Researcher: The target is general stress protein 26 from Flavobacteriaceae, possibly a single domain of it: MYNDEILSRDEKINKIRGIVRDNPICMMATNLVKIPFSAYPMTTLDLVDKGDLIFFTSKKATPFNEIEKDNRVQLLYANDDKKEYLNVFAHATHIFDNLLLDKLWTPIMNRWFDGKNDPDLVILSVSIVHANYWISEDSDSGESGFINLQNYGDVDYKVDQ

The starting minibinder is: MNEEDFRQFAEIMKLFLKITKLLREKGSEELQFMFQFIGNQGPNMTNKDLIKEMKEFVELLKS

In silico complex, binder last:
């Protein structure tokens, strides 16, 4: 029997990876101090070993400036078919990483970018602070839990801005 | 939060659930990226703009 309070870091990341693999599209909320906040669809490309969710986006996309001003984001993954739900609080950073680009680039993206060297192409690295998940079936016992990935050398969660 | 802002947010969430269900049924990675990029088209895209794009995308997925 596993208790989410005692999961190792790798087990926590693998739990999230499984939910995201089944349903990679989320709504990403930005500018969280505003009510109502802005929210945008985003396709998750990877969850890397250090606990970052990876997205490709554009410097011209609406959330770019909002994230540059306030890097706090909330991600909602909802799979009503499997009854799997994941709610992630995280810090988003626009980065350049040729290894991630080479690993995750697919030719289908040429529809939206002028190749891998398109100057508007940006990698968005979303560092998970904490997450809540729910997995249930109509007739089965469900599973839910809280996953905290903050404080691997960070300040506490009270530093928001 | 005024009543119109609440209605726009609720409409976006309803469309999101509808679109992701259709995308799971269609099973296309291309359509998944298409949803992202129609929802992220410009620096000044409003919730009203997003609702319009999402409604058009629902019609595309049904066609």
């Amino acid at each position: 029997m596993y208790n989410d309070e005692i999961l190792s870091r790798d087990e926590k990341i693998n739990k999230i990876r499984g939910i995201v693999r089944d349903n990679p599209i989320c709504m990403m909320a930005t500018n969280l101090v505003k009510i109502p906040f802005s929210a945008y669809p985003m396709t998750t490309l990877d969850l890397v070993d250090k606990g970052d969710l990876i997205f490709f986006t554009s410097k011209k996309a609406t959330p770019f400036n909002e994230i540059e001003k306030d890097n706090r984001v909330q991600l909602l993954y909802a799979n009503d078919d499997k009854k799997e739900y994941l709610n992630v609080f995280a810090h988003a950073t626009h980065i350049f990483d040729n290894l991630l680009l080479d690993k995750l680039w697919t030719p289908i993206m040429n529809r939206w970018f002028d190749g891998k060297n398109d100057p508007d192409l940006v990698i968005l690295s979303v560092s998970i602070v904490h997450a809540n998940y729910w997995i249930s079936e109509d007739s089965d016992s469900g599973e839910s839990g809280f996953i905290n990935l903050q404080n691997y050398g960070d300040v506490d969660y009270k530093v928001d801005q | 939060m005024n009543e119109e802002d609440f209605r726009q947010f609720a409409e976006i969430m309803k469309l999101f659930l509808k679109i992701t269900k259709l995308l799971r049924e269609k099973g296309s990675e291309e359509l998944q990226f298409m949803f992202q990029f129609i929802g992220n088209q410009g620096p000044n895209m409003t919730n009203k703009d997003l609702i319009k794009e999402m409604k058009e995308f629902v019609e595309l997925l049904k066609s």

Modeller: All structures and binding effects here are computed, not measured, and could be mistaken.

Researcher: How would you categorise M to S at binder position 1, together with N to A at 44?

Modeller: Affinity-enhancing, by prediction, so this variant becomes the current lead. Both sites are in loops. M1 rests on the target's I35 and P36, whereas S1 has no stable contact. N44 has none either, and A44 only grazes the target's T62. These contacts don't explain the gain, and neither change can be credited alone.

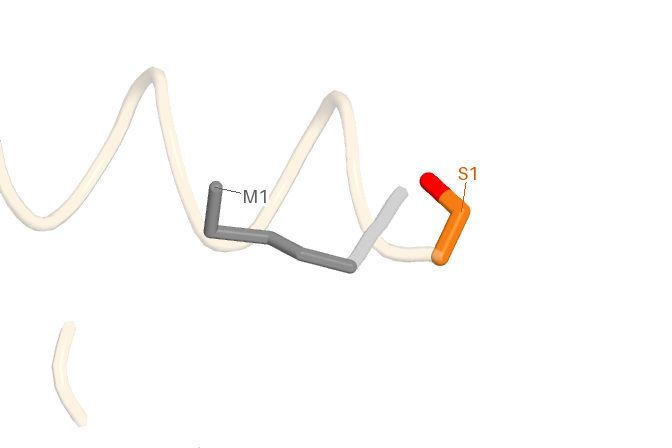
M to S at position 1, with the old binder laid onto the new pose and no target residue near enough to draw; close-ups show old side chains in gray, new ones in orange and target residues in blue. These views use one predicted model apiece and draw its polar contacts as dashes; the discussion ignores those that don't recur across predictions.

Researcher: Which binds more tightly, the current lead or a variant with F to V at 16 and M to E at 34?

Modeller: The current lead is predicted to, and it stays. F16, in the first helix, covers the target's I25, C26 and M27, while the smaller valine reaches only M27. In the second helix, E34 keeps methionine's contact with the target's W112 and adds a salt bridge to R111. The binder's F9 also loses its contact with the target's F37. Lost hydrophobic packing may outweigh the new charge pair.

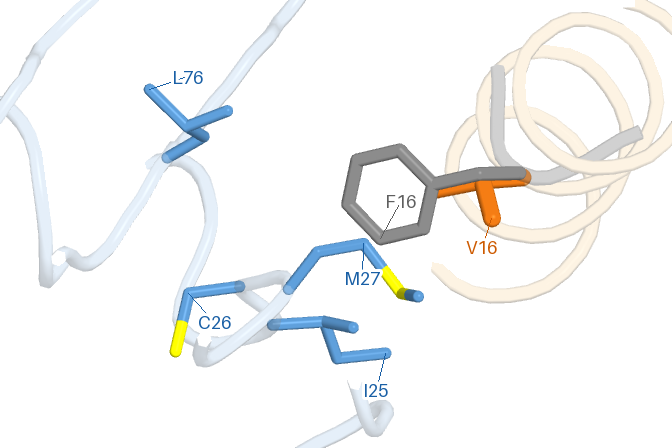
F to V at position 16, with the target's I25, C26, M27 and L76.

Researcher: How does L to H at 17, with E to D at 29, compare?

Modeller: It probably underperforms the current lead by a wide margin. L17 lightly touches the target's A78 and D80, and histidine brushes only D80. E29, in the second helix, hydrogen-bonds to the target's T106 and lies against T106 and I108. Aspartate, one carbon shorter, holds neither. That lost reach is a plausible cause, though the histidine may share the blame.

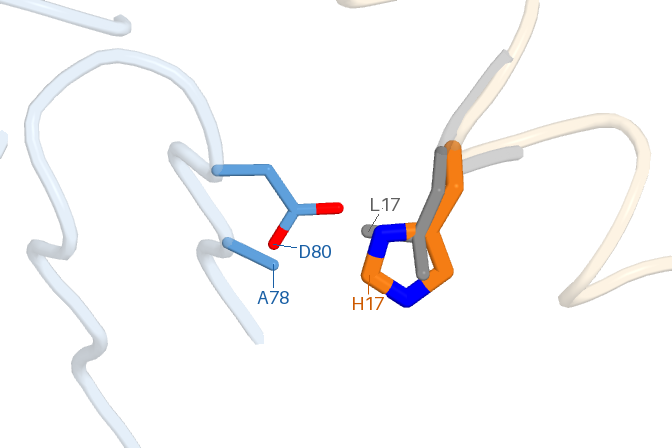
L to H at position 17, with the target's A78 and D80.

Researcher: Does K to R at 21 make a better binder?

Modeller: No, it is predicted to be about the same, so lysine stays. K21, in the first helix, forms a salt bridge with the target's D81. Arginine pairs with D80 instead while resting against D81, and the binder's R24 also picks up D80. Either positive side chain seems to suit this acidic loop.

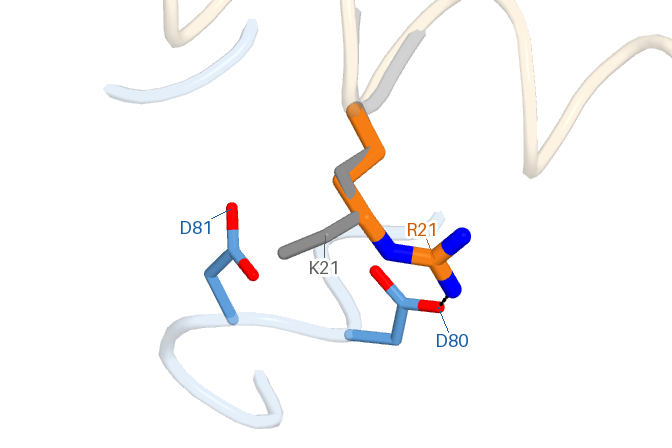
K to R at position 21, with the target's D80 and D81.

Researcher: Tell me what F to A at 9, with F to L at 16, does to affinity.

Modeller: It lowers predicted affinity sharply, and the variant is dropped. In the current lead, F9 lies against the target's F37 and F16 against its I25, C26 and M27. The variant has no reliable pose, so its contacts can't be described. Removing both rings presumably strips too much hydrophobic surface from the first helix.

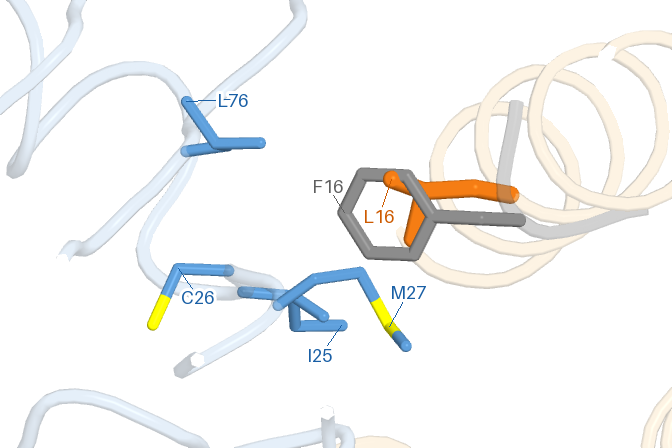
F to L at position 16, with the target's I25, C26, M27 and L76.

Researcher: Which category fits K to W at 21?

Modeller: Strongly affinity-reducing in the prediction, so lysine stays. The salt bridge to the target's D81 gives way to a glancing contact, and the binder's R24 loses its hydrogen bond to the target's N23. Since arginine is tolerated here, the likely problem is a bulky, uncharged ring where the aspartates favor a positive charge.

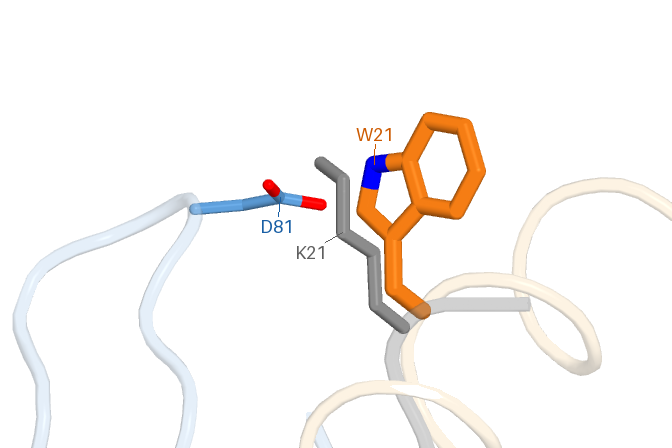
K to W at position 21, with the target's D81.

Researcher: Which binds more tightly, the current lead or the variant with Q to M at 32?

Modeller: The variant is expected to, and it becomes the current lead. Q32, in the second helix, sits against the target's I25. Methionine keeps that contact and extends to P24 and T43, with a backbone hydrogen bond to T43. A flexible, nonpolar side chain probably suits this hydrophobic spot better than an amide.

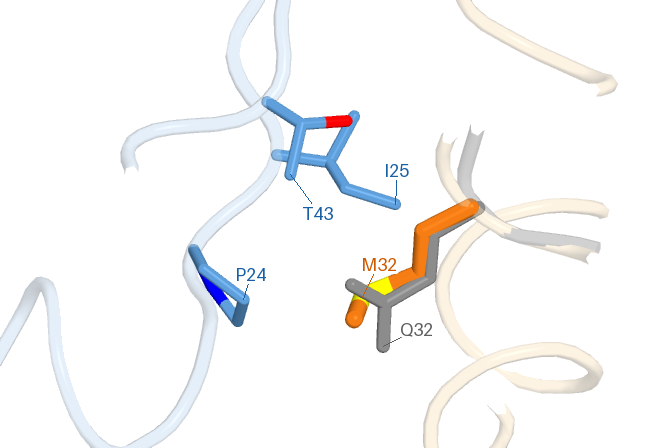
Q to M at position 32, with the target's P24, I25 and T43.

Researcher: How would you evaluate Q to A at 36?

Modeller: It probably underperforms the current lead, so glutamine stays. From the second helix, Q36 lies on the target's M42 and hydrogen-bonds to the backbone of T43 and F56, as well as to the T43 side chain. Alanine touches M42 and T43 but can't make those bonds. The amide seems valuable because it satisfies polar groups on the target's strands.

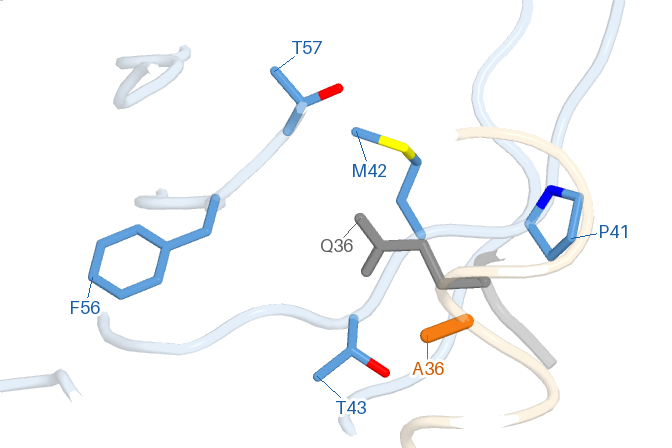
Q to A at position 36, with the target's P41, M42, T43, F56 and T57.

Researcher: Does D to Q at 5 improve the binder?

Modeller: No, the prediction is essentially unchanged, and it isn't kept. D5, early in the first helix, just grazes the target's P36. Glutamine sits more fully against it, but the binder's M13 loses contact with the target's M27. Trading one polar side chain for another apparently gains little beside a proline.

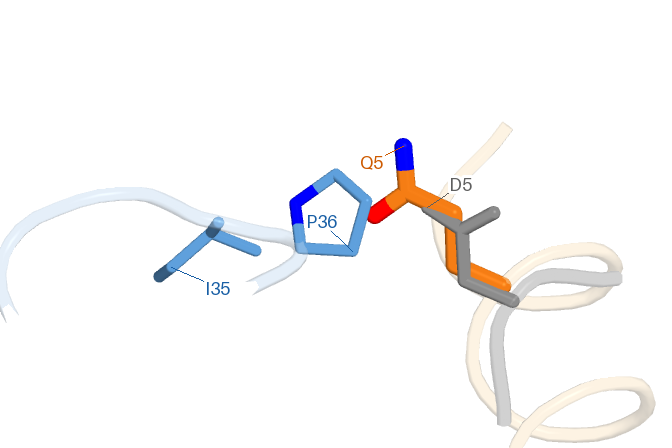
D to Q at position 5, with the target's I35 and P36.

Researcher: What does Q to W at 41 do to affinity?

Modeller: It lowers it, as modelled, so glutamine stays. Q41, at the end of the second helix, skims the target's S58, K60, A61 and W112. Tryptophan presses on S58, K60 and W112, but the binder's A44 loses a backbone hydrogen bond to the target's T62. The large ring may disturb the binder's following loop, so more contact need not help.

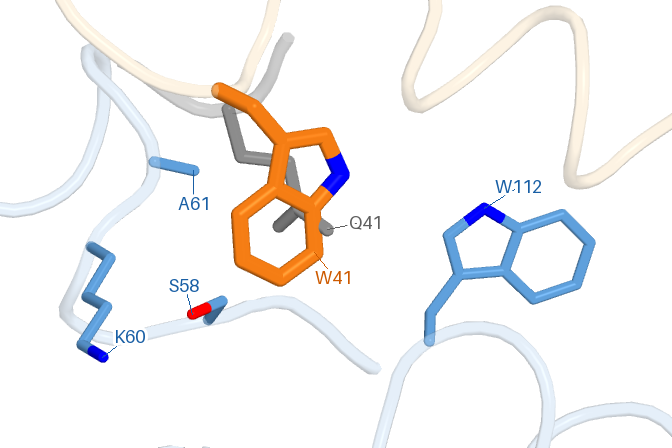
Q to W at position 41, with the target's S58, K60, A61 and W112.

Researcher: And how would you categorise Q to T at 41?

Modeller: Affinity-neutral, by prediction, and the current lead stands. Threonine still skims the target's S58, K60 and A61, though no longer W112. This position seems to contribute little, accepting a modest polar residue more readily than a bulky one.

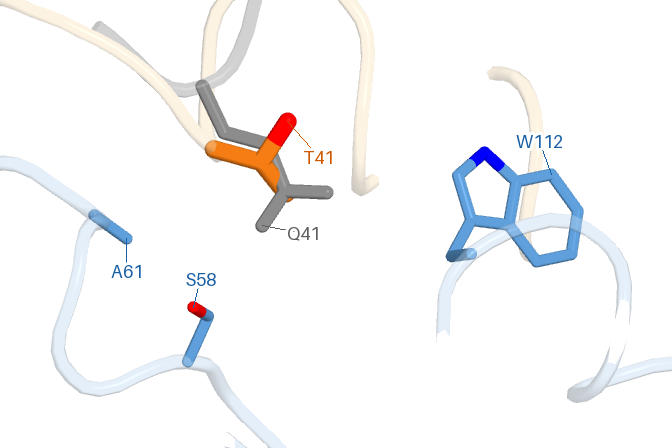
Q to T at position 41, with the target's S58, A61 and W112.

Researcher: Between the current lead and L to A at 23, which binds more tightly?

Modeller: The current lead, by a large predicted margin. L23, in the first helix, rests on the target's I25, which alanine hardly reaches. The binder's E25 also comes close to the target's like-charged D81, and its Q36 loses a hydrogen bond to the target's T43. Leucine probably both covers I25 and helps hold the binder in position.

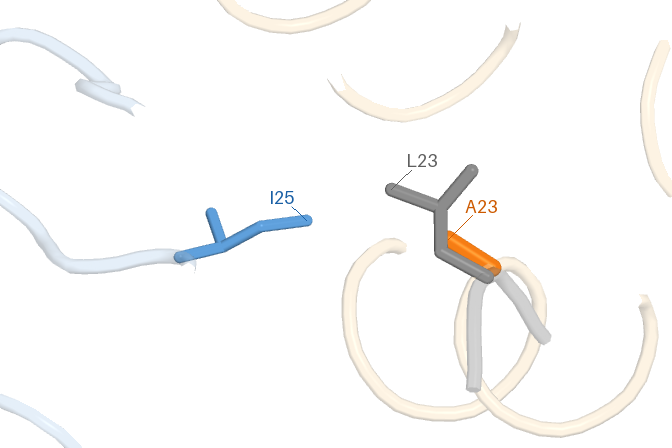
L to A at position 23, with the target's I25.

Researcher: How does D to F at 5 measure up?

Modeller: It probably outperforms the current lead, and it is carried forward. Where aspartate only brushes the target's P36, phenylalanine spreads over I35, P36 and F37. The binder's N2 also gains contact with I35, although Q36 loses a hydrogen bond to the target's T43. Given that glutamine makes no difference here, this nonpolar loop seems to reward a broad hydrophobic face.

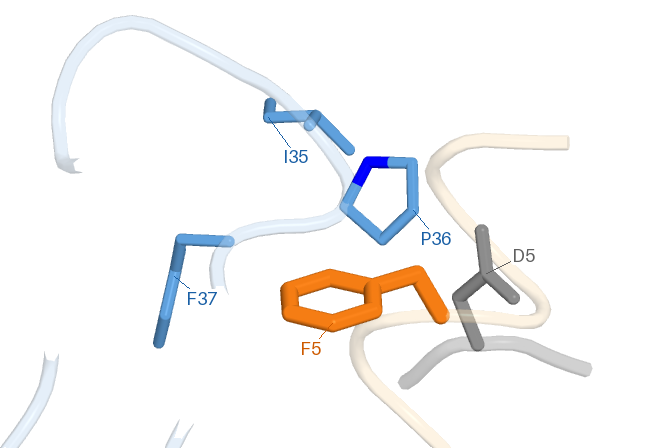
D to F at position 5, with the target's I35, P36 and F37.

Researcher: Does G to V at 42 make a better binder?

Modeller: No, it is computed to be no different, so it isn't adopted here. G42, in the loop after the second helix, makes a backbone hydrogen bond to the target's T62. Valine only grazes T62, while the binder's N40 gains contact with the target's P63. The loss and gain may cancel.

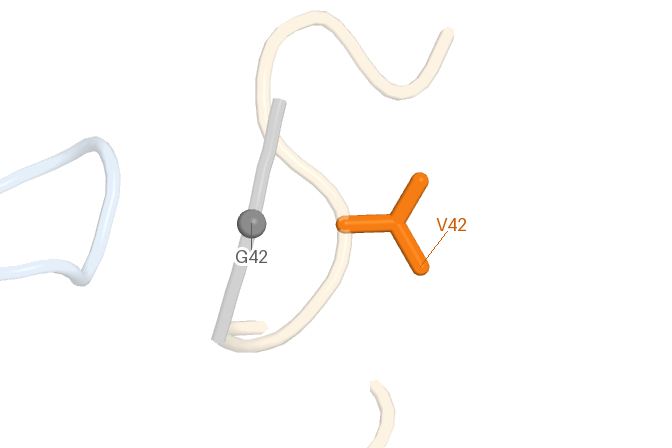
G to V at position 42, with no target residue near enough to draw.

Researcher: Tell me the effect on affinity of F to E at 16, M to I at 32 and M to Y at 34.

Modeller: Predicted affinity falls steeply, and none is kept. In the current lead, F16 covers the target's I25, C26 and M27, M32 touches its I25, and M34 lies against its R111 and W112. No dependable pose emerges for the variant. A charge on the hydrophobic patch under F16 is a likely culprit, but the changes can't be separated.

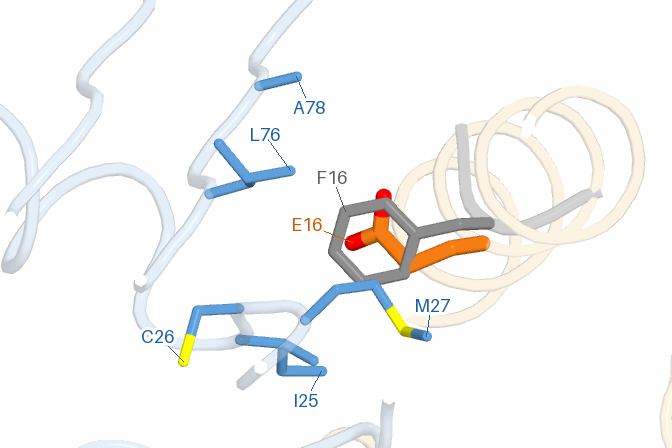
F to E at position 16, with the variant laid onto the earlier design's pose beside the target's I25, C26, M27, L76 and A78.

Researcher: How would you categorise L to V at 17, G to V at 42 and M to G at 45 together?

Modeller: Affinity-enhancing, as modelled, and all are carried forward. V17 keeps leucine's contact with the target's D80 but not A78, and V42 retains the backbone hydrogen bond to T62. In the binder's loop, M45 has no lasting contact, whereas G45 makes a backbone hydrogen bond to the target's S38, perhaps helped by glycine's flexibility. The binder's N40 also bonds to the backbone of the target's P41, though M34 leaves the target's R111 and W112. V42 alone is neutral, which points to the other changes or the combination.

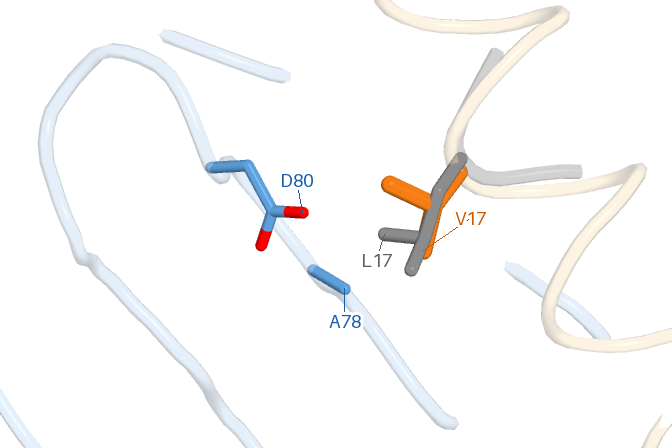
L to V at position 17, with the target's A78 and D80.

Researcher: Which design is best overall?

Modeller: That last variant, predicted to be far better than the start, with a confidently modelled interface. It carries S1, F5, V17, M32, V42, A44 and G45: SNEEFFRQFAEIMKLFVKITKLLREKGSEELMFMFQFIGNQVPAGTNKDLIKEMKEFVELLKS

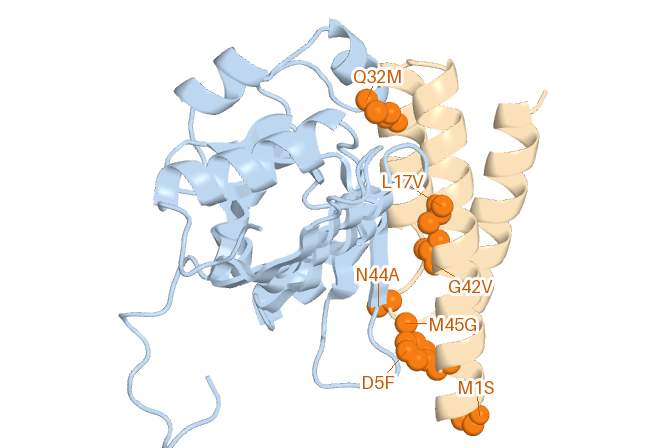
The whole final complex, with the target in pale blue, the binder in pale orange and side chains that differ from the start as orange spheres.

Researcher: So what does this target want from a binder?

Modeller: The predictions favor broad hydrophobic coverage. The binder's F5 and F9 meet the target's loop from I35 to F37, and F16 covers its strand from I25 to M27. The target's I25 also draws the binder's L23, M32 and F35. The binder's F33 and F37 lie against the target's M109 and W112, although these rings, like F35, are never varied.

They also favor well-placed polar groups: glutamine at binder position 36 for the target's T43 and F56 backbone, lysine or arginine at 21 for its D80 and D81, and R24 beside that same acidic loop. Glutamate at 29 looks worth keeping, and the binder's N40, V42 and G45 add hydrogen bonds involving backbone.

They argue against alanine at 23 or 36 and tryptophan at 21 or 41. Keep the ring at 16 too: every variant that replaces it fares worse, though always with other changes alongside.